The starting design is an 88-residue helical minibinder set against the peptidase C3 domain of the encephalomyocarditis virus genome polyprotein. All structures here are models, and every statement about binding comes from a prediction rather than a measurement.

Target sequence: NPVMDFEKYVAKFVTAPIDFVYPTGVSTQTCLLVKGRTLAVNRHMAESDWSSIVVRGVTHARSTVRILAIAKAGKETDVSFIRLSSGPLFRDNTSKFVKADDVLPATSAPVIGIMNTDIPMMFTGTFLKAGVSVPVETGQTFNHCIHYKANTRKGWCGSALLADLGGKKKILGMHSAGSMGRTAASIVSQEMI

Starting binder: LKKKMSEEEFEKMVDELIDVLFDSDLNRAQKRRELRKVLRKYAPFIDDEEDIDEIVDGLMKLYDNDADDYDEEIRKIFKKHKGIDDIL

The predicted pose of the binder on its target:
């Protein structure tokens, strides 16, 4: 069914489970495979005290990866790229992501989320507003976010958020946990990659 | 001299084949035509129309069955064709 080709592609080739391994246990979330050995995760997870990550069955110690936290206009975003030192190369998915000059959806336009912590699971929501900043409990405020409406849960961080932009489907970014229970996603654009 | 495809060229071809299979702007007939174009670009030494048809049919079947590992399955499709020497 060609109607779902993009969503199937994102589920199969872009989303992947990522385990963050801590002294106290493991937290599994979604990461987005970008290209080469580079993946995107929430910055607040990348900066936490994990000792290793597991992606596609391969364990990577923290000391072996490069982490790049992303800022926009001098302000912090909830996006980090992690460059792995080993493992298979990812398909180049850069073109699947939104461009900085794309017109974002109208308020109430549908969005699709894809969570992948074991097998991909799709969820639906509606676009509310772009260009927002999201405060977190640490006192940090992350820029470059989208508010959207969906019934999300804490384990859904990193889920890909997809929308139809004037006949072309794109990945807008990844789900972030917002303060006060608000649902927000961090924009990930081609230019950031 | 028989032209072989390097591993790098094969991987580029596979990327383009996957892009066609998952292109939501293409209907089934268009996907088949675009797959043929990718084969002509990377594997012009495959000129038997029956072989080309079988490869395209196999590729469409991978998509229809939602294969788990496209790279591995595409590699199998090319290895299975007797008229195609070591492409890989």

On binder helix 1, Ile18 and Phe22 rest against the target's aromatic pair Tyr9 and Phe13, while Asp15 and Asp19 form salt bridges with target Arg91. Binder Lys31 and Tyr63 hold target Asp5 through a salt bridge and a hydrogen bond. Binder Asp66 and the Ala67 backbone engage target Lys12, and binder Tyr70 lies against that lysine and target Phe13. This design is the first reference, and each variant is built on and compared with the current reference.

D68W leaves predicted binding about the same, and is not kept. The binder's loop aspartate only grazes target Lys12, so there may be little to lose, but the tryptophan variant cannot be placed reliably and its contacts are unknown.

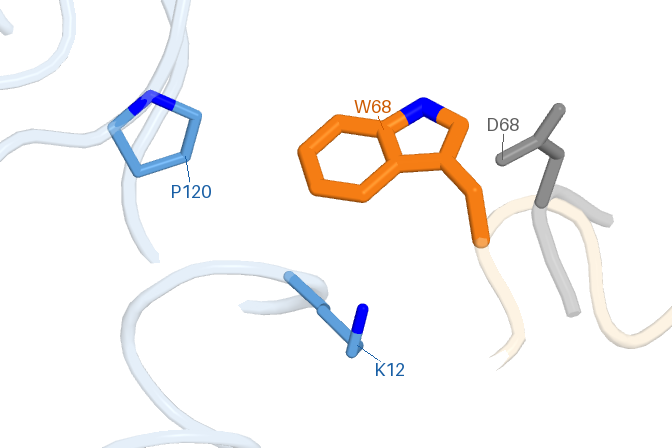
D68W is shown with target Lys12 and Pro120, with the old side chain in gray, the new one in orange and target residues in blue. The close-ups each come from a single predicted structure, whose polar contacts are dashed; some don't hold up in repeat predictions, and the text doesn't count them.

F22D is predicted to weaken binding and is dropped. Binder Phe22 lies against target Lys8, Tyr9 and Phe13, and with aspartate the model finds no dependable arrangement. A short, charged side chain is probably a poor cover for this aromatic patch.

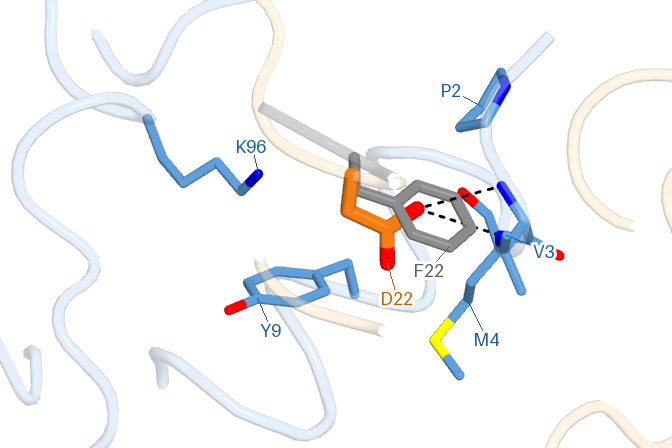
F22D, with the old binder overlaid on the new pose, near target Met4, Tyr9 and Lys96.

F22Y is predicted to stabilize the complex and becomes the reference. Tyrosine keeps the ring's contacts with target Lys8, Tyr9 and Phe13 and also reaches target Asp5, suggesting that a polar tip suits the edge of the patch. Elsewhere, binder Asp66 gains a backbone hydrogen bond to target Lys12, while binder Asp15 loses one to target Arg91.

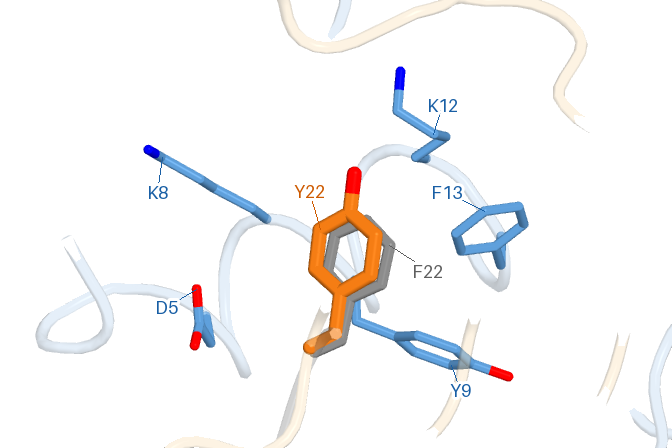
F22Y among target Asp5, Lys8, Tyr9, Lys12 and Phe13.

V14S+S24D brings a predicted gain, and both edits carry forward. Binder position 14 gives up a faint contact with target Arg91. In the binder loop, Ser24 only brushes target Pro2 and Asp5, whereas Asp24 sits against target Met4 and Asp5, hydrogen-bonds to the backbone of target Asp5 and Phe6, and pairs with target Lys169. Binder Asp19 also gains a salt bridge to target Lys96. A carboxylate suits backbone amides and a nearby lysine, plausibly outweighing repulsion from target Asp5, though this variant does not separate the two edits.

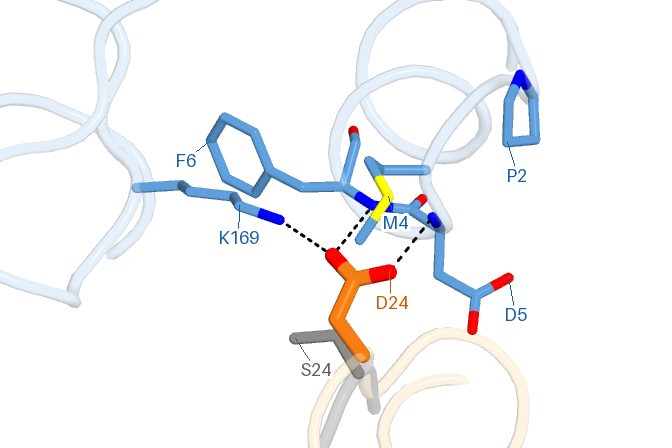
S24D beside target Met4, Asp5, Phe6 and Lys169.

D15W+Y63N gives a large predicted loss and is discarded. The edits replace the binder's Asp15, paired with target Arg91, and its Tyr63, hydrogen-bonded to target Asp5. No trustworthy pose emerges, and either the bulky, uncharged tryptophan or the shorter asparagine could be responsible.

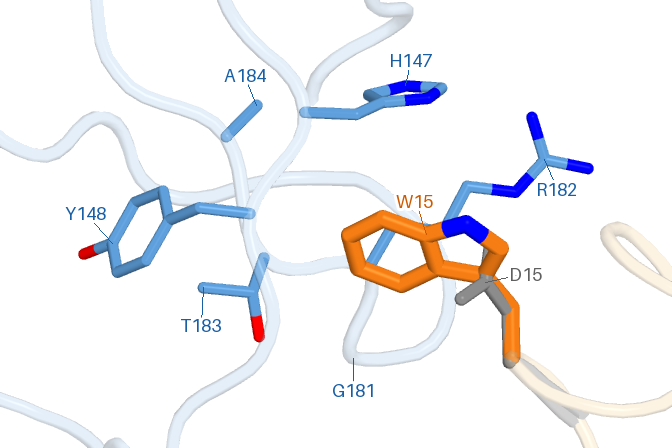
D15W, with the old binder overlaid on the new pose, near target His147, Tyr148 and Arg182.

D24S+M60F is predicted to destabilize the complex, so the reference stands. Serine surrenders the hydrogen bonds to the target backbone and the salt bridge to target Lys169. Binder position 60, in helix 3, has no lasting target contact with either side chain. The loss of binder Asp24 is the likelier cause, although an internal effect of the phenylalanine remains possible.

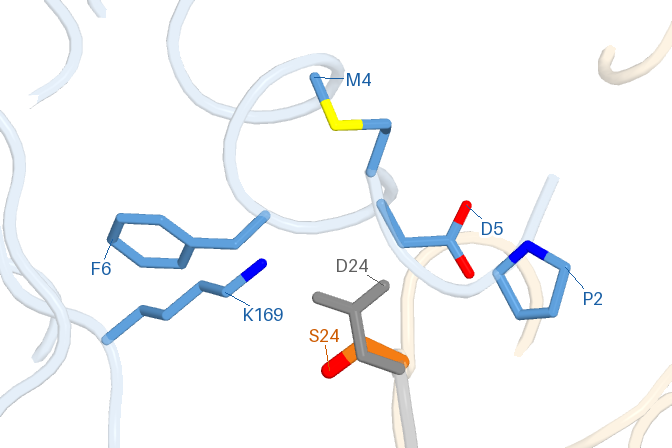
D24S beside target Met4, Asp5, Phe6 and Lys169.

K31Y+Y63R is predicted to weaken binding sharply and is set aside. Both original side chains hold target Asp5, and without them the binder's placement is uncertain. Offering a positive charge from helix 3 instead of helix 2 apparently does not replace that arrangement.

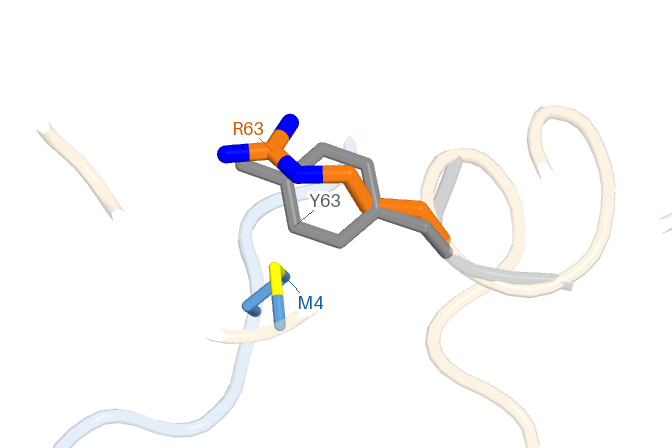
Y63R, with the old binder overlaid on the new pose, near target Met4.

For Y22F+Y63V the predicted loss is large, and neither edit stays. Binder Phe22 touches the same target residues as the tyrosine, but binder Val63 loses both the hydrogen bond and the packing with target Asp5. Binder Asp24 also leaves target Met4 and comes near the like charge of target Glu7. Valine's short reach probably matters, and since tyrosine is favored at position 22 when changed alone, both edits may contribute.

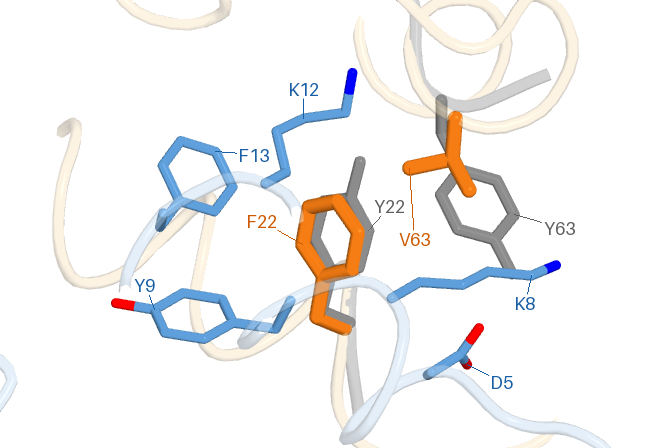
Y22F and Y63V with target Asp5, Lys8, Tyr9, Lys12 and Phe13.

F45K makes no appreciable difference to predicted binding and is not adopted. Neither side chain at this binder loop position engages the target steadily. Binder Ile18 loses its contact with target Tyr9, and binder Asp24 its salt bridge to target Lys169, at no evident cost.

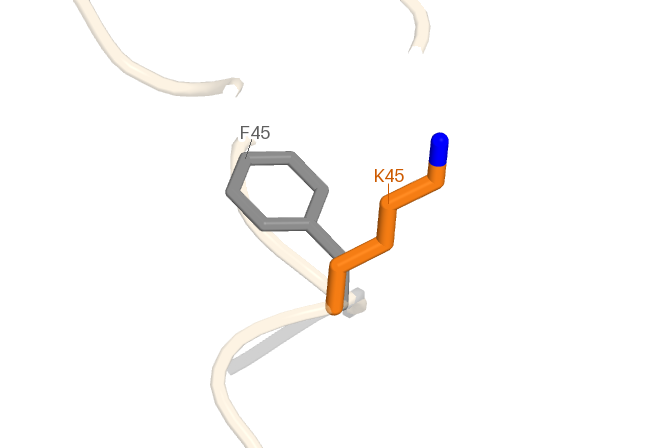
F45K, with no target residue close enough to draw.

With D15N, predicted binding holds level, and the reference keeps aspartate. Asparagine trades the salt bridge to target Arg91 for side-chain and backbone hydrogen bonds to the same residue, so a neutral polar partner seems adequate here. The link from binder Asp24 to target Lys169 again disappears.

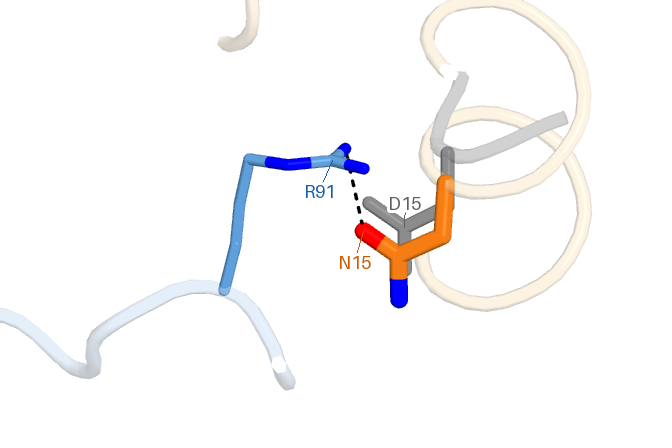
D15N next to target Arg91.

Y22F+F45L is predicted to destabilize the complex greatly and is dropped. Binder position 22 loses its hydroxyl at the aromatic patch, while position 45 has no stable target contact to lose. The model settles on no reliable pose. Since the starting design docks with Phe22, the contacts do not explain so large a loss.

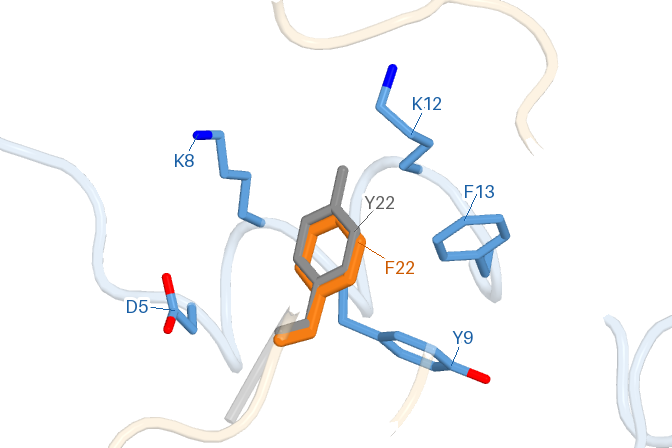
Y22F among target Asp5, Lys8, Tyr9, Lys12 and Phe13.

I87S is neutral in the prediction and is not kept. This position near the binder's end makes no persistent target contact before or after. Binder Asp15 stops packing against target Arg91 and binder Asp19 loses its salt bridge there, which suggests some tolerance around that arginine.

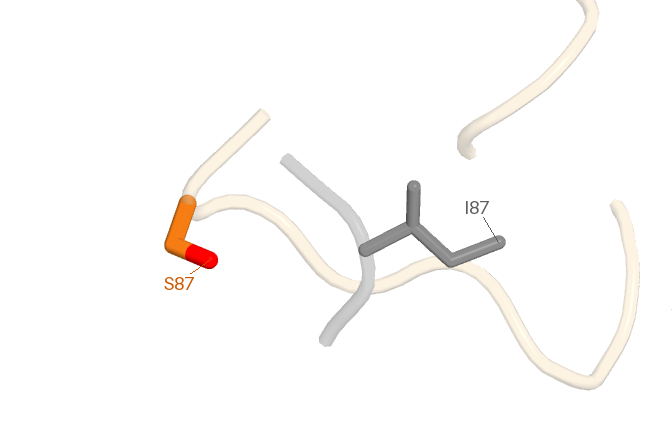
I87S, with the old binder overlaid on the new pose and no target residue close enough to draw.

I18L+Y22L produces a steep predicted loss, leaving the reference in place. Both original binder residues cover target Tyr9 and Phe13, and the double leucine variant has no well-defined docking. Hydrophobicity alone seems insufficient: the ring at position 22, the branching at position 18, or both may matter.

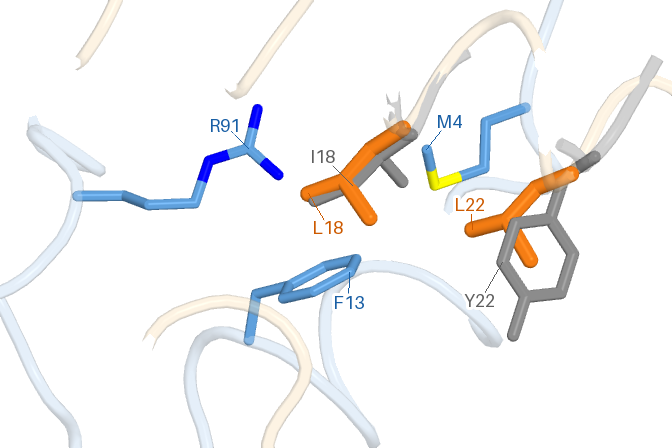
I18L and Y22L, with the old binder overlaid on the new pose, near target Met4, Phe13 and Arg91.

S14Y is predicted to weaken binding severely and is discarded. Binder Ser14 has no regular target contact, yet tyrosine leaves the pose unresolved. Both valine and serine are accommodated here, so a large ring may crowd the approach of helix 1 to the target.

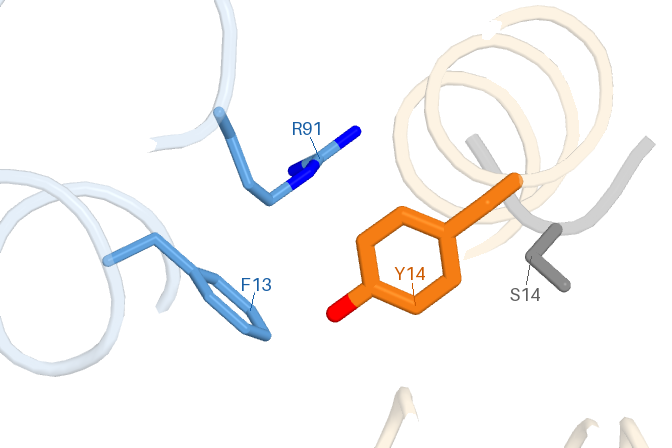
S14Y with target Phe13 and Arg91.

I18V+H81Y is predicted to strengthen binding and becomes the reference. Binder Val18 keeps the isoleucine's contacts with target Tyr9, Phe13 and Arg91, while loop position 81 has no steady target partner in either form. Binder Ser14 now hydrogen-bonds to target Arg91 through side chain and backbone, as binder Asp19 lets go of it, and binder Asp24 nears target Glu7. The smaller valine may let helix 1 settle differently, but neither edit is tested alone.

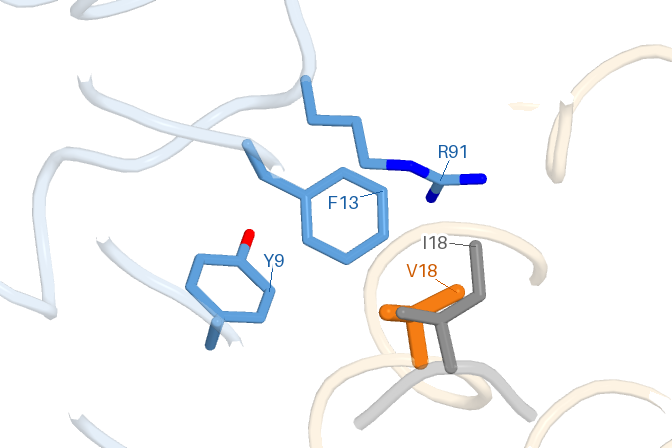
I18V against target Tyr9, Phe13 and Arg91.

A large predicted loss follows D66Y+D68W, and the pair is rejected. Tyrosine removes the charge with which binder Asp66 pairs with target Lys12, and no credible pose remains. D68W alone is about neutral on the starting design, which points toward position 66, although that earlier pose is also uncertain and removing both loop charges may compound the effect.

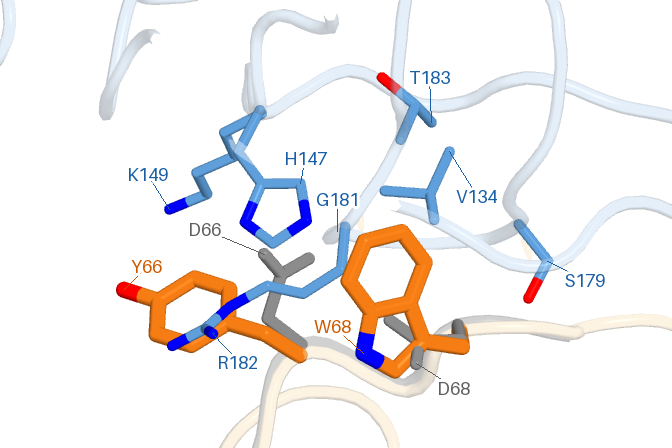
D66Y and D68W, with the old binder overlaid on the new pose, near target His147, Lys149 and Arg182.

D15A+L21H is predicted to destabilize the complex heavily and is not retained. In the reference, binder Asp15 pairs with target Arg91 and hydrogen-bonds to the backbone of target Asp92, while binder Leu21 just skims target Asp5. Alanine's side chain can make neither polar link, and histidine may disturb packing around helix 1. With no reliable pose, the cause stays open.

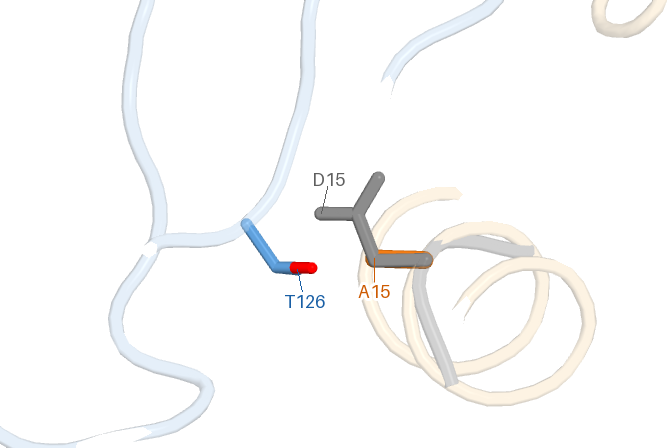
D15A, with the old binder overlaid on the new pose, near target Thr126.

I74M+I84L yields a slight predicted gain and is carried forward. In binder helix 4, Ile74 lightly touches target Arg91 and Met74 has no consistent target contact, nor does either residue at loop position 84. Binder Asp24 is no longer close to target Glu7, which may ease repulsion, but the edited positions offer no direct explanation.

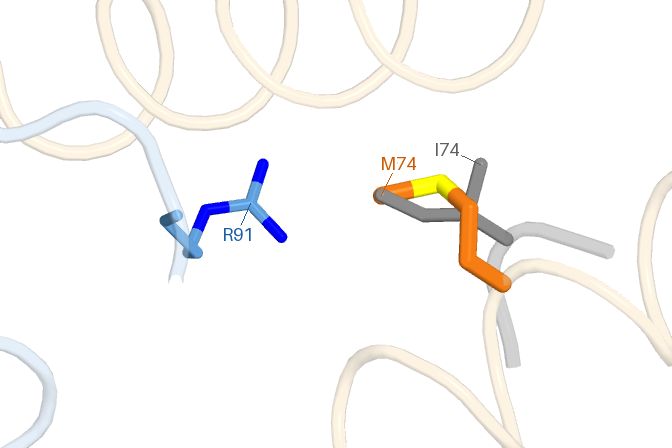
I74M near target Arg91.

This variant is the best overall, carrying V14S+I18V+F22Y+S24D+I74M+H81Y+I84L. It is predicted to bind far more strongly than the starting design, and its interface is modelled with confidence.

Final binder: LKKKMSEEEFEKMSDELVDVLYDDDLNRAQKRRELRKVLRKYAPFIDDEEDIDEIVDGLMKLYDNDADDYDEEMRKIFKKYKGLDDIL

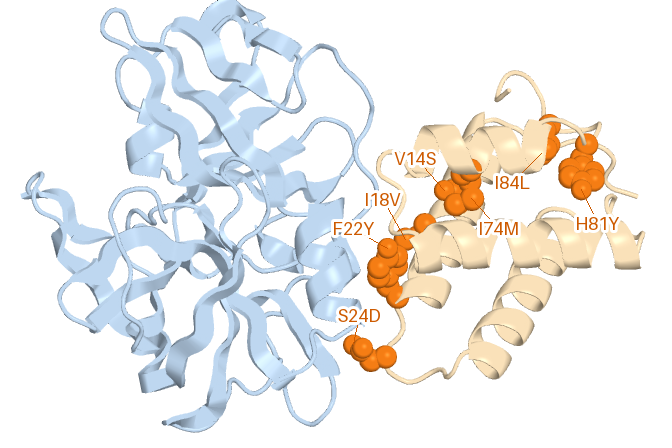
The whole final complex, with the target in pale blue, the binder in pale orange and side chains that differ from the start as orange spheres.

The predictions favor a binder that covers target Tyr9 and Phe13 with well-fitted side chains and meets the surrounding charges with polar partners. At the center, that means tyrosine at binder position 22 and a compact branched residue such as valine at 18, with binder Tyr70 lying against target Lys12 and Phe13. Around target Asp5, they favor binder Asp24 to accept hydrogen bonds from the target backbone, together with binder Lys31 and Tyr63, though the evidence for these three comes from paired edits.

Target Arg91 is met by a small residue at binder position 14, by aspartate or asparagine at 15 and, in the final model, by a salt bridge from binder Asp71. Binder Asp19 and Asp66 supply negative charge for target Lys96 and Lys12, respectively. The predictions disfavor aspartate or loss of the hydroxyl at binder position 22, a bulky ring at 14, leucines at both 18 and 22, and combinations that strip away the polar partners of target Asp5, Lys12 or Arg91.